Target, serine acetyltransferase from Campylobacter hyointestinalis: MYDNGGGVVFHHSGVCITTNTVIEKGVHIYRNVTFGAKNGKAPYIKQGAKIASHSIVLGGVIIGEHSIVAPGSVVINDVPDGKVVAGIPAKILCDVTEINYCF

Starting design, a 91-residue minibinder: DLKKIKKFFMKQYGNMNGKQLEKYLKDVMEDWDDWFEDMFETILTKTPTTGKSPKTVKKMKKQLKKRMKKFFKKMFKSTMKQMKKILKRLS

Predicted structure:
């Protein structure tokens, strides 16, 4: 489902968002993504990030601008701006601008 | 780090048995191709194409798509193996 009123796009249902989670404009969130709390801290998702299906983002994590979280990833550490991350735990694979050359 | 991940998996999937969780993971795998096309277009907007013809750009997109599918499928298989390992401990 597309929502352009707040600038955040929720592609499907099944998204779990804890209180105080901040999601900036242009963020795309796919189905069954979970934003958890940890030690009273909620995730912060900077503008333009893409959080792929079935990913888990733990509390206190900052997801950088225009970064991409691959499907099924569990993000326990901050993701810098413009990075592609994947895995359990999620690790940096490459720069989004260099994705043509990472593969 | 694994303990943190297990704690969240327990909260998220703790009422599922191993068969239910494996079915869930298979559904995740089936969704892989569906989300990929949308993500692919988003990634392409960040790819520099300055100075290249439209025909060259189209060819580059097709080649990138194939390589990205291969890479993400490989990484996804690795991720699913890690998830199955964690889920065995839940069952």
């Amino acid at each position: 489902m597309y929502d352009n009123g707040g600038g955040v796009v929720f592609h499907h249902s099944g998204v779990c968002i804890t209180t105080n989670t901040v999601i900036e404009k242009g963020v795309h969130i796919y189905r069954n993504v979970t934003f958890g709390a940890k030690n009273g801290k909620a995730p912060y998702i900077k503008q333009g990030a893409k959080i792929a299906s079935h990913s888990i983002v733990l509390g206190g994590v900052i997801i950088g601008e225009h970064s991409i979280v691959a499907p099924g990833s569990v993000v326990i550490n901050d993701v810098p701006d413009g990075k592609v991350v994947a895995g359990i735990p999620a690790k940096i694979l490459c720069d989004v601008t260099e994705i043509n050359y990472c593969f | 780090d694994l303990k943190k991940i297990k704690k969240f998996f327990m909260k998220q999937y703790g009422n599922m048995n191993g068969k239910q969780l494996e079915k869930y993971l298979k559904d995740v795998m089936e969704d892989w191709d569906d989300w990929f096309e949308d993500m692919f277009e988003t990634i392409l907007t960040k790819t520099p194409t300055t100075g290249k013809s439209p025909k060259t750009v189209k060819k580059m997109k097709k080649q990138l798509k194939k390589r990205m599918k291969k890479f993400f499928k490989k990484m996804f298989k690795s991720t699913m193996k890690q998830m199955k390992k964690i889920l065995k401990r839940l069952s």

The site consists mostly of loops. Binder helix 1 covers target I56, L58 and V74, helix 2 runs from target R31 and H54 past P71 to I99, and helix 3 meets target I88 and F103. All structures and outcomes here are computed, not measured in an assay.

Each variant edits the parent, the best design so far. Residues belong to the binder unless marked as the target's.

## Variant 1

T42, on helix 2, rests against target K50. What does T42Y do?

Prediction: It ranks higher and becomes the parent. Y42 keeps that contact and adds target I68, probably because the ring spans a gap that threonine cannot.

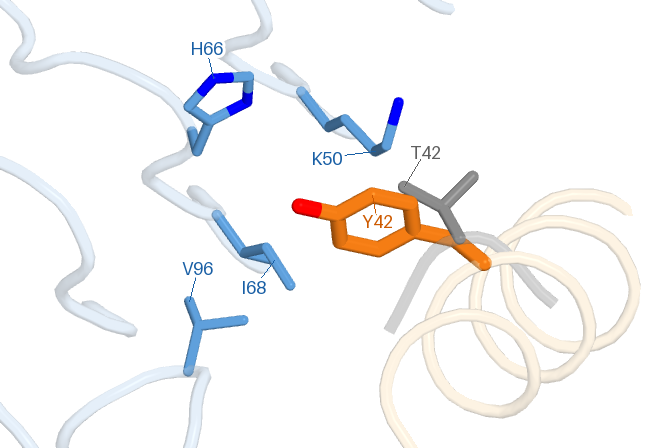
T42Y near target K50 and I68, with the old side chain gray, the new one orange and target residues blue. Each close-up shows one of several predicted models, with close polar atoms joined by dashes; the text counts only contacts that most of the models share.

## Variant 2

K6 has no stable partner, W35 touches target Y30, A52 and P71, R67 meets target F103, and Q82 hydrogen-bonds to target I88's backbone. How does K6R+W35F+R67K+Q82M fare?

Prediction: It ranks lower. F35 and K67 keep the same neighbours, but M82 cannot make the hydrogen bond. That, or the smaller ring at 35, may be responsible.

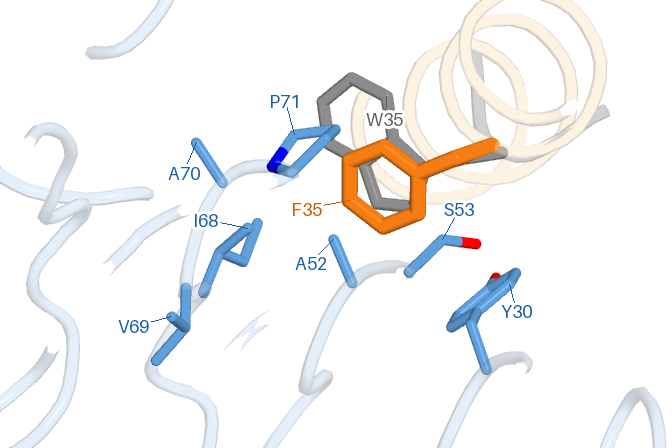
W35F beside target Y30, A52 and P71.

## Variant 3

Y42 lies against target K50 and I68, and Q82 bonds to target I88. What follows from Y42F+Q82G?

Prediction: A predicted loss. F42 keeps its packing and adds target V96, whereas G82 loses contact. Glycine also tends to weaken helices, making it the likelier cause.

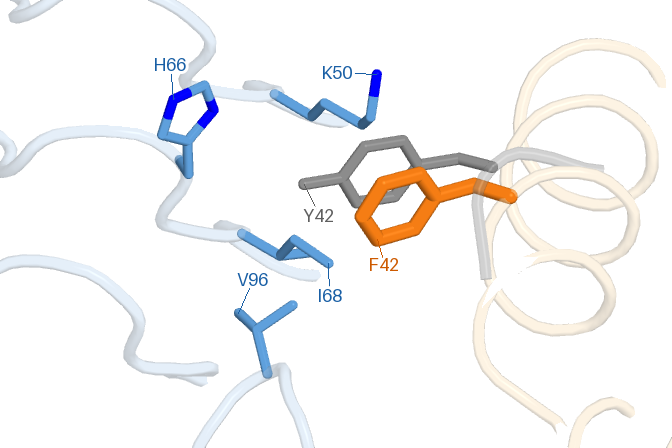
Y42F with target K50, I68 and V96.

## Variant 4

On helix 2, V28 touches target H54 and K46 has no lasting contact. Where does V28L+K46L rank?

Prediction: Higher, and both edits carry forward. L28 still meets target H54, L46 grazes target V96, and D31 gains packing against target S53. Leucine may fill the space better, though neither edit is tested alone.

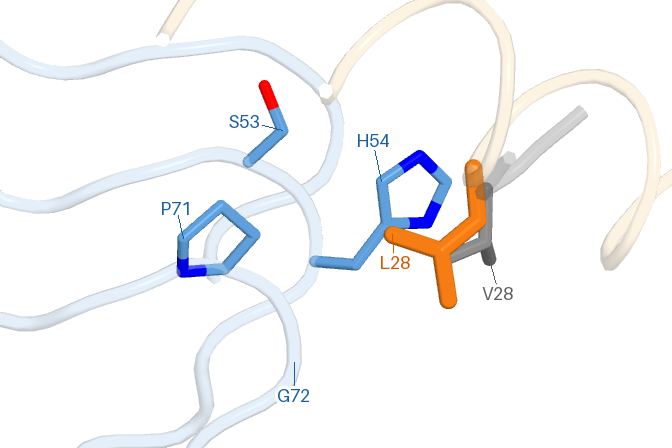
V28L near target S53, H54 and P71.

## Variant 5

D1 brushes target I76, K23 and E30 lack stable partners, and I43 sits against target I99. What comes of D1S+K23Q+E30R+I43A?

Prediction: A predicted gain makes this the parent. A43 meets target N100, while M39 reaches target I99 and W35 reaches target I68. The small alanine may let helix 2 settle differently, but any of the edits could contribute. The gain comes despite R30 lying near the like-charged target R31.

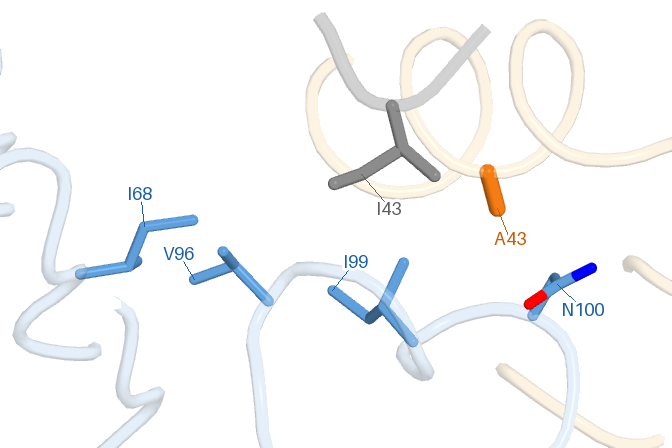
I43A beside target I99 and N100.

## Variant 6

D27 grazes target R31 and H54, and M39 lies against target I68 and I99. How does D27E+M39R compare?

Prediction: This variant ranks lower. R39 keeps methionine's neighbours, but Y42 loses a hydrogen bond to target V96's backbone. Placing a charge against two isoleucines is a plausible cost.

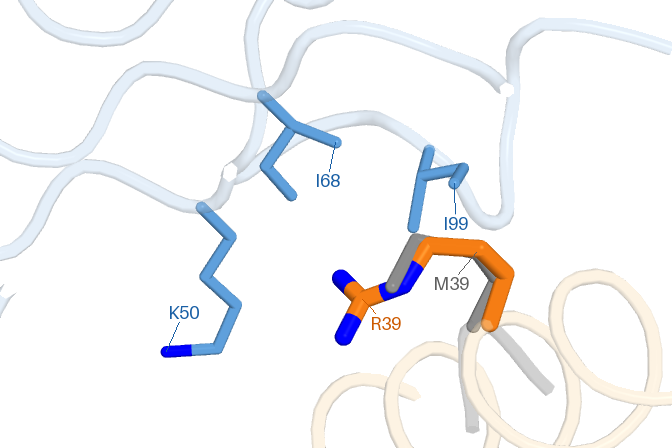
M39R with target K50, I68 and I99.

## Variant 7

Q12, on helix 1, skims target T34, while Y24 packs against and hydrogen-bonds to target H54. What does Q12K+Y24V bring?

Prediction: The pair ranks higher and is kept. K12 hydrogen-bonds to target N32 and T34 and lies along target I56. V24 hardly reaches target H54, but D27 gains a salt bridge to target R31. These polar contacts seem to outweigh the lost tyrosine bond.

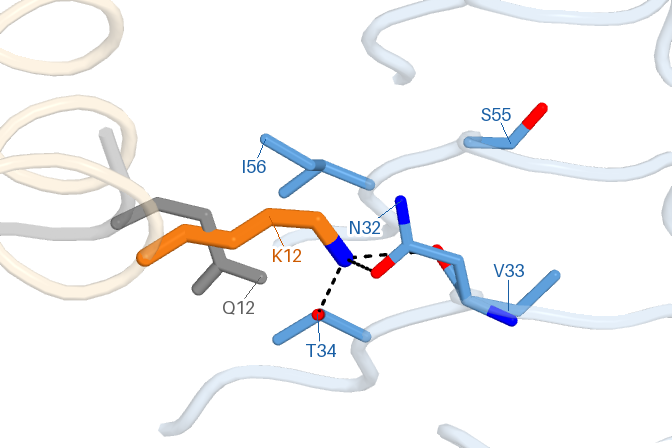
Q12K among target N32, T34 and I56.

## Variant 8

K12 engages target N32, T34 and I56, and Y42 now contacts target V96 and I99. What happens with K12R+Y42Q?

Prediction: The result is a predicted loss. R12 retains some hydrogen bonding but leaves target I56, and Q42 gives up both packing and the backbone bond at target V96. Either could matter.

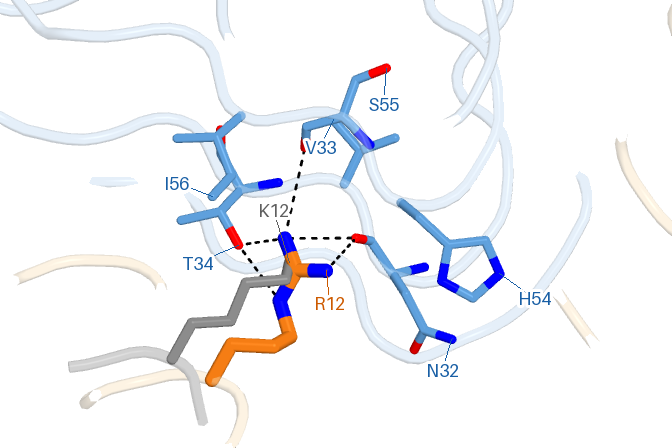
K12R near target N32, T34 and I56.

## Variant 9

I5 touches target V74, I88 and P89, and F8 covers target G36, I56 and L58. Y13 and Y42 hydrogen-bond to target N32 and V96, respectively. How does I5V+F8E+Y13A+Y42I fare?

Prediction: It ranks far lower, and the binder shifts on the target. V5 and E8 disengage, while I42 lands on target Y30, K50 and I68. Losing helix 1's hydrophobic anchors probably contributes.

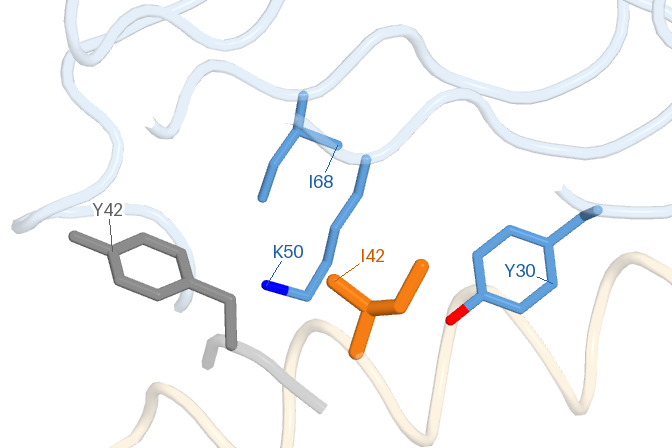
Y42I near target Y30, K50 and I68, with the old binder laid onto the new pose.

## Variant 10

L28 meets target H54 and P71. On helix 3, L64 touches target N100, F71 target F103, and T79 target G72 and I88. What does L28I+L64S+F71Y+T79I do?

Prediction: A large predicted loss follows. I28 leaves target P71, I79 leaves target G72, S64 makes only slight contact, and D31 loses its bond to target H54. Y71 keeps its partner. Several packing defects may add up.

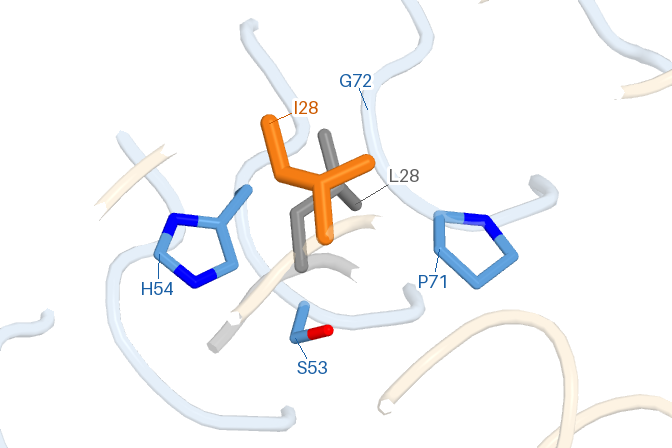
L28I beside target H54 and P71.

## Variant 11

F8 covers target G36, I56 and L58, and F72 rests on target L93 and I99. Where does F8R+F72D rank?

Prediction: Far lower. R8 stays against target I56 and L58, but D72 has no stable contact. Both edits bring charge to hydrophobic patches, which probably cannot repay the cost of shedding water.

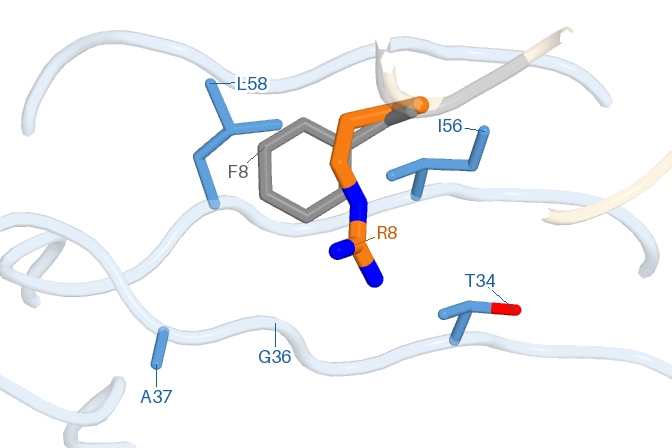
F8R with target G36, I56 and L58.

## Variant 12

W35 spans target A52, I68, A70 and P71, while F8, Y42 and F72 cover patches around target I56, V96 and L93, respectively. What comes of F8L+W35L+Y42E+F72L?

Prediction: The predicted loss is large. L8 loses target G36, L35 keeps only target A70 and P71, E42 keeps only target I99, and L72 disengages. Leucine, although hydrophobic, seems to lack the rings' reach, and the charge at 42 may also hurt.

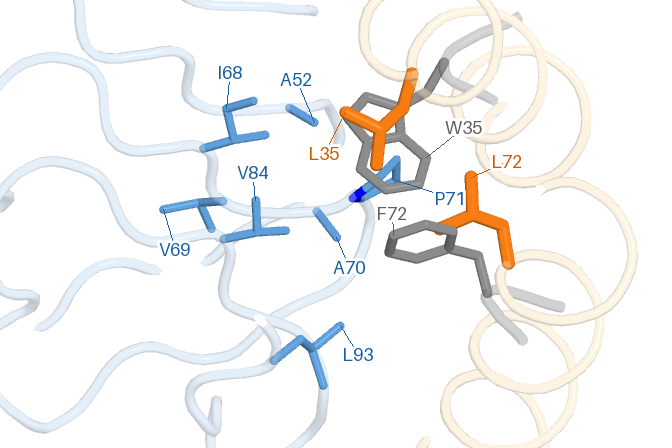
W35L+F72L near target A52, I68, P71 and L93.

## Variant 13

I5 contacts target V74, I88 and P89, V24 skims target H54, R30 lies near target R31, and A43 meets target N100. How does I5E+V24Q+R30Q+A43M compare?

Prediction: It ranks far lower, although Q24 bonds to target N32. E5 loses target V74, M43 moves onto target I99, and M39 loses that same partner. Charge in a nonpolar patch and crowding at 43 are both plausible causes.

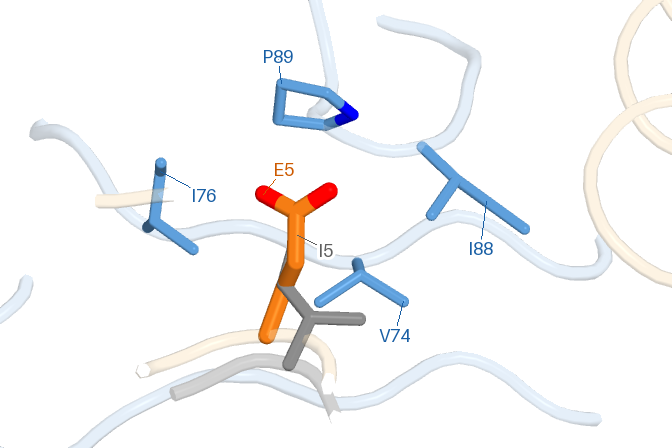
I5E among target V74, I88 and P89.

## Variant 14

L46 now touches target T97 and N100, and M83 touches target G72 and I88. What follows from L46F+M83I?

Prediction: The pair ranks lower. F46 packs against target V96 and T97 and keeps a backbone bond to target N100. I83 loses target G72, perhaps because it lacks methionine's length and flexibility. D27's salt bridge also disappears.

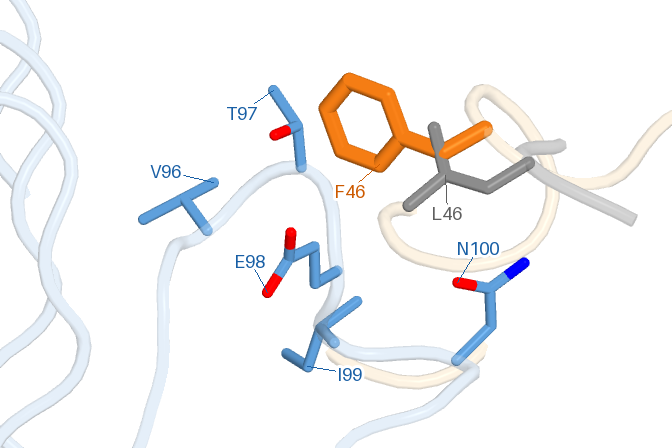
L46F beside target V96, T97 and N100.

## Variant 15

R30 sits near target R31, and D38 brushes target Y30. What does R30K+D38E do?

Prediction: The ranking is about level, so the parent stays. K30 avoids the close like charge, and E38 packs against and hydrogen-bonds to target Y30. The contacts do not explain why no gain results.

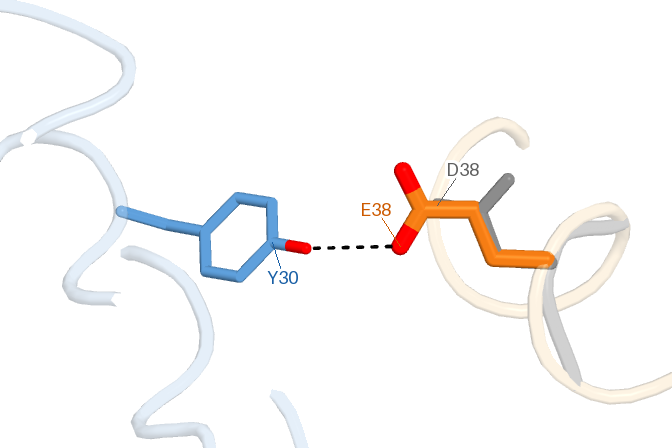
D38E next to target Y30.

## Variant 16

R30 neighbours target R31, and F71 lies against target F103. How does R30I+F71L fare?

Prediction: It brings a large predicted loss. I30 has no stable partner, L71 touches target Y101 and F103, and D27's salt bridge to target R31 breaks. The cause may be lost aromatic pairing at 71 or isoleucine replacing a charged, helix-friendly residue at 30.

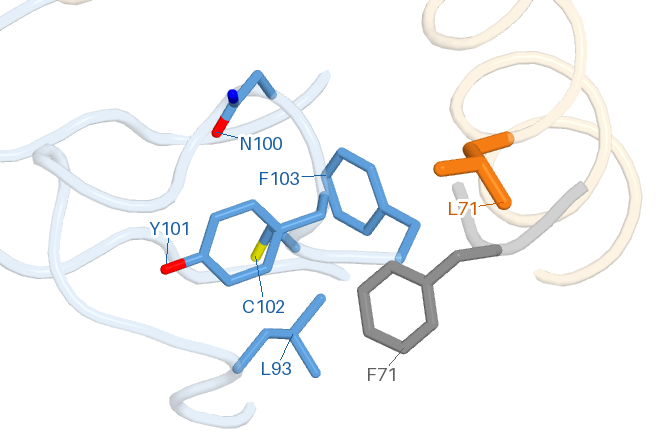
F71L near target Y101 and F103.

## What the predictions favor

The best design is variant 7, which ranks far higher than the start and has a confidently predicted interface. It carries D1S+Q12K+K23Q+Y24V+V28L+E30R+T42Y+I43A+K46L.

Final design: SLKKIKKFFMKKYGNMNGKQLEQVLKDLMRDWDDWFEDMFEYALTLTPTTGKSPKTVKKMKKQLKKRMKKFFKKMFKSTMKQMKKILKRLS

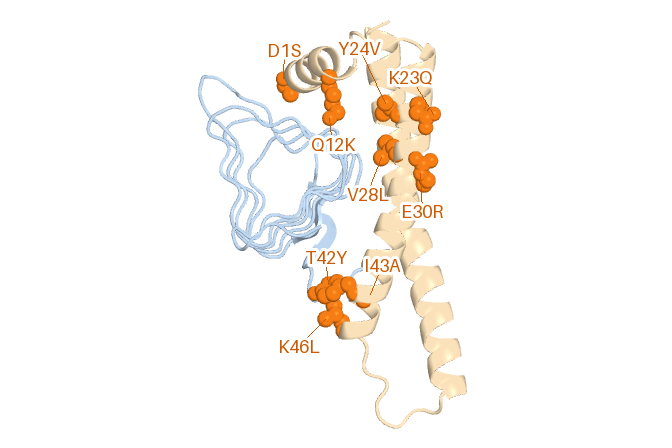
The final complex, with the target pale blue, the binder pale orange and side chains that differ from the start as orange spheres.

The predictions favor a broad hydrophobic face with polar contacts along its edge. Only T42Y is tested alone, so the other preferences are inferred from grouped edits and contacts.

On helix 1, they favor nonpolar I5, F8 and F9 over target I56, L58 and V74, with lysine at 12 bonding to target N32 and T34. On helix 2, they favor acidic D27 and D31 beside target R31, leucine at 28 and 46, large rings at 35 and 42, nonpolar M39 and a small residue at 43. On helix 3, they favor phenylalanine at 71 and 72 against target F103, L93 and I99, with Q82 and M83 at target I88.

The changes to avoid are charge at 5, 8, 39 or 72, smaller replacements for the interface's aromatic rings, and glycine at 82.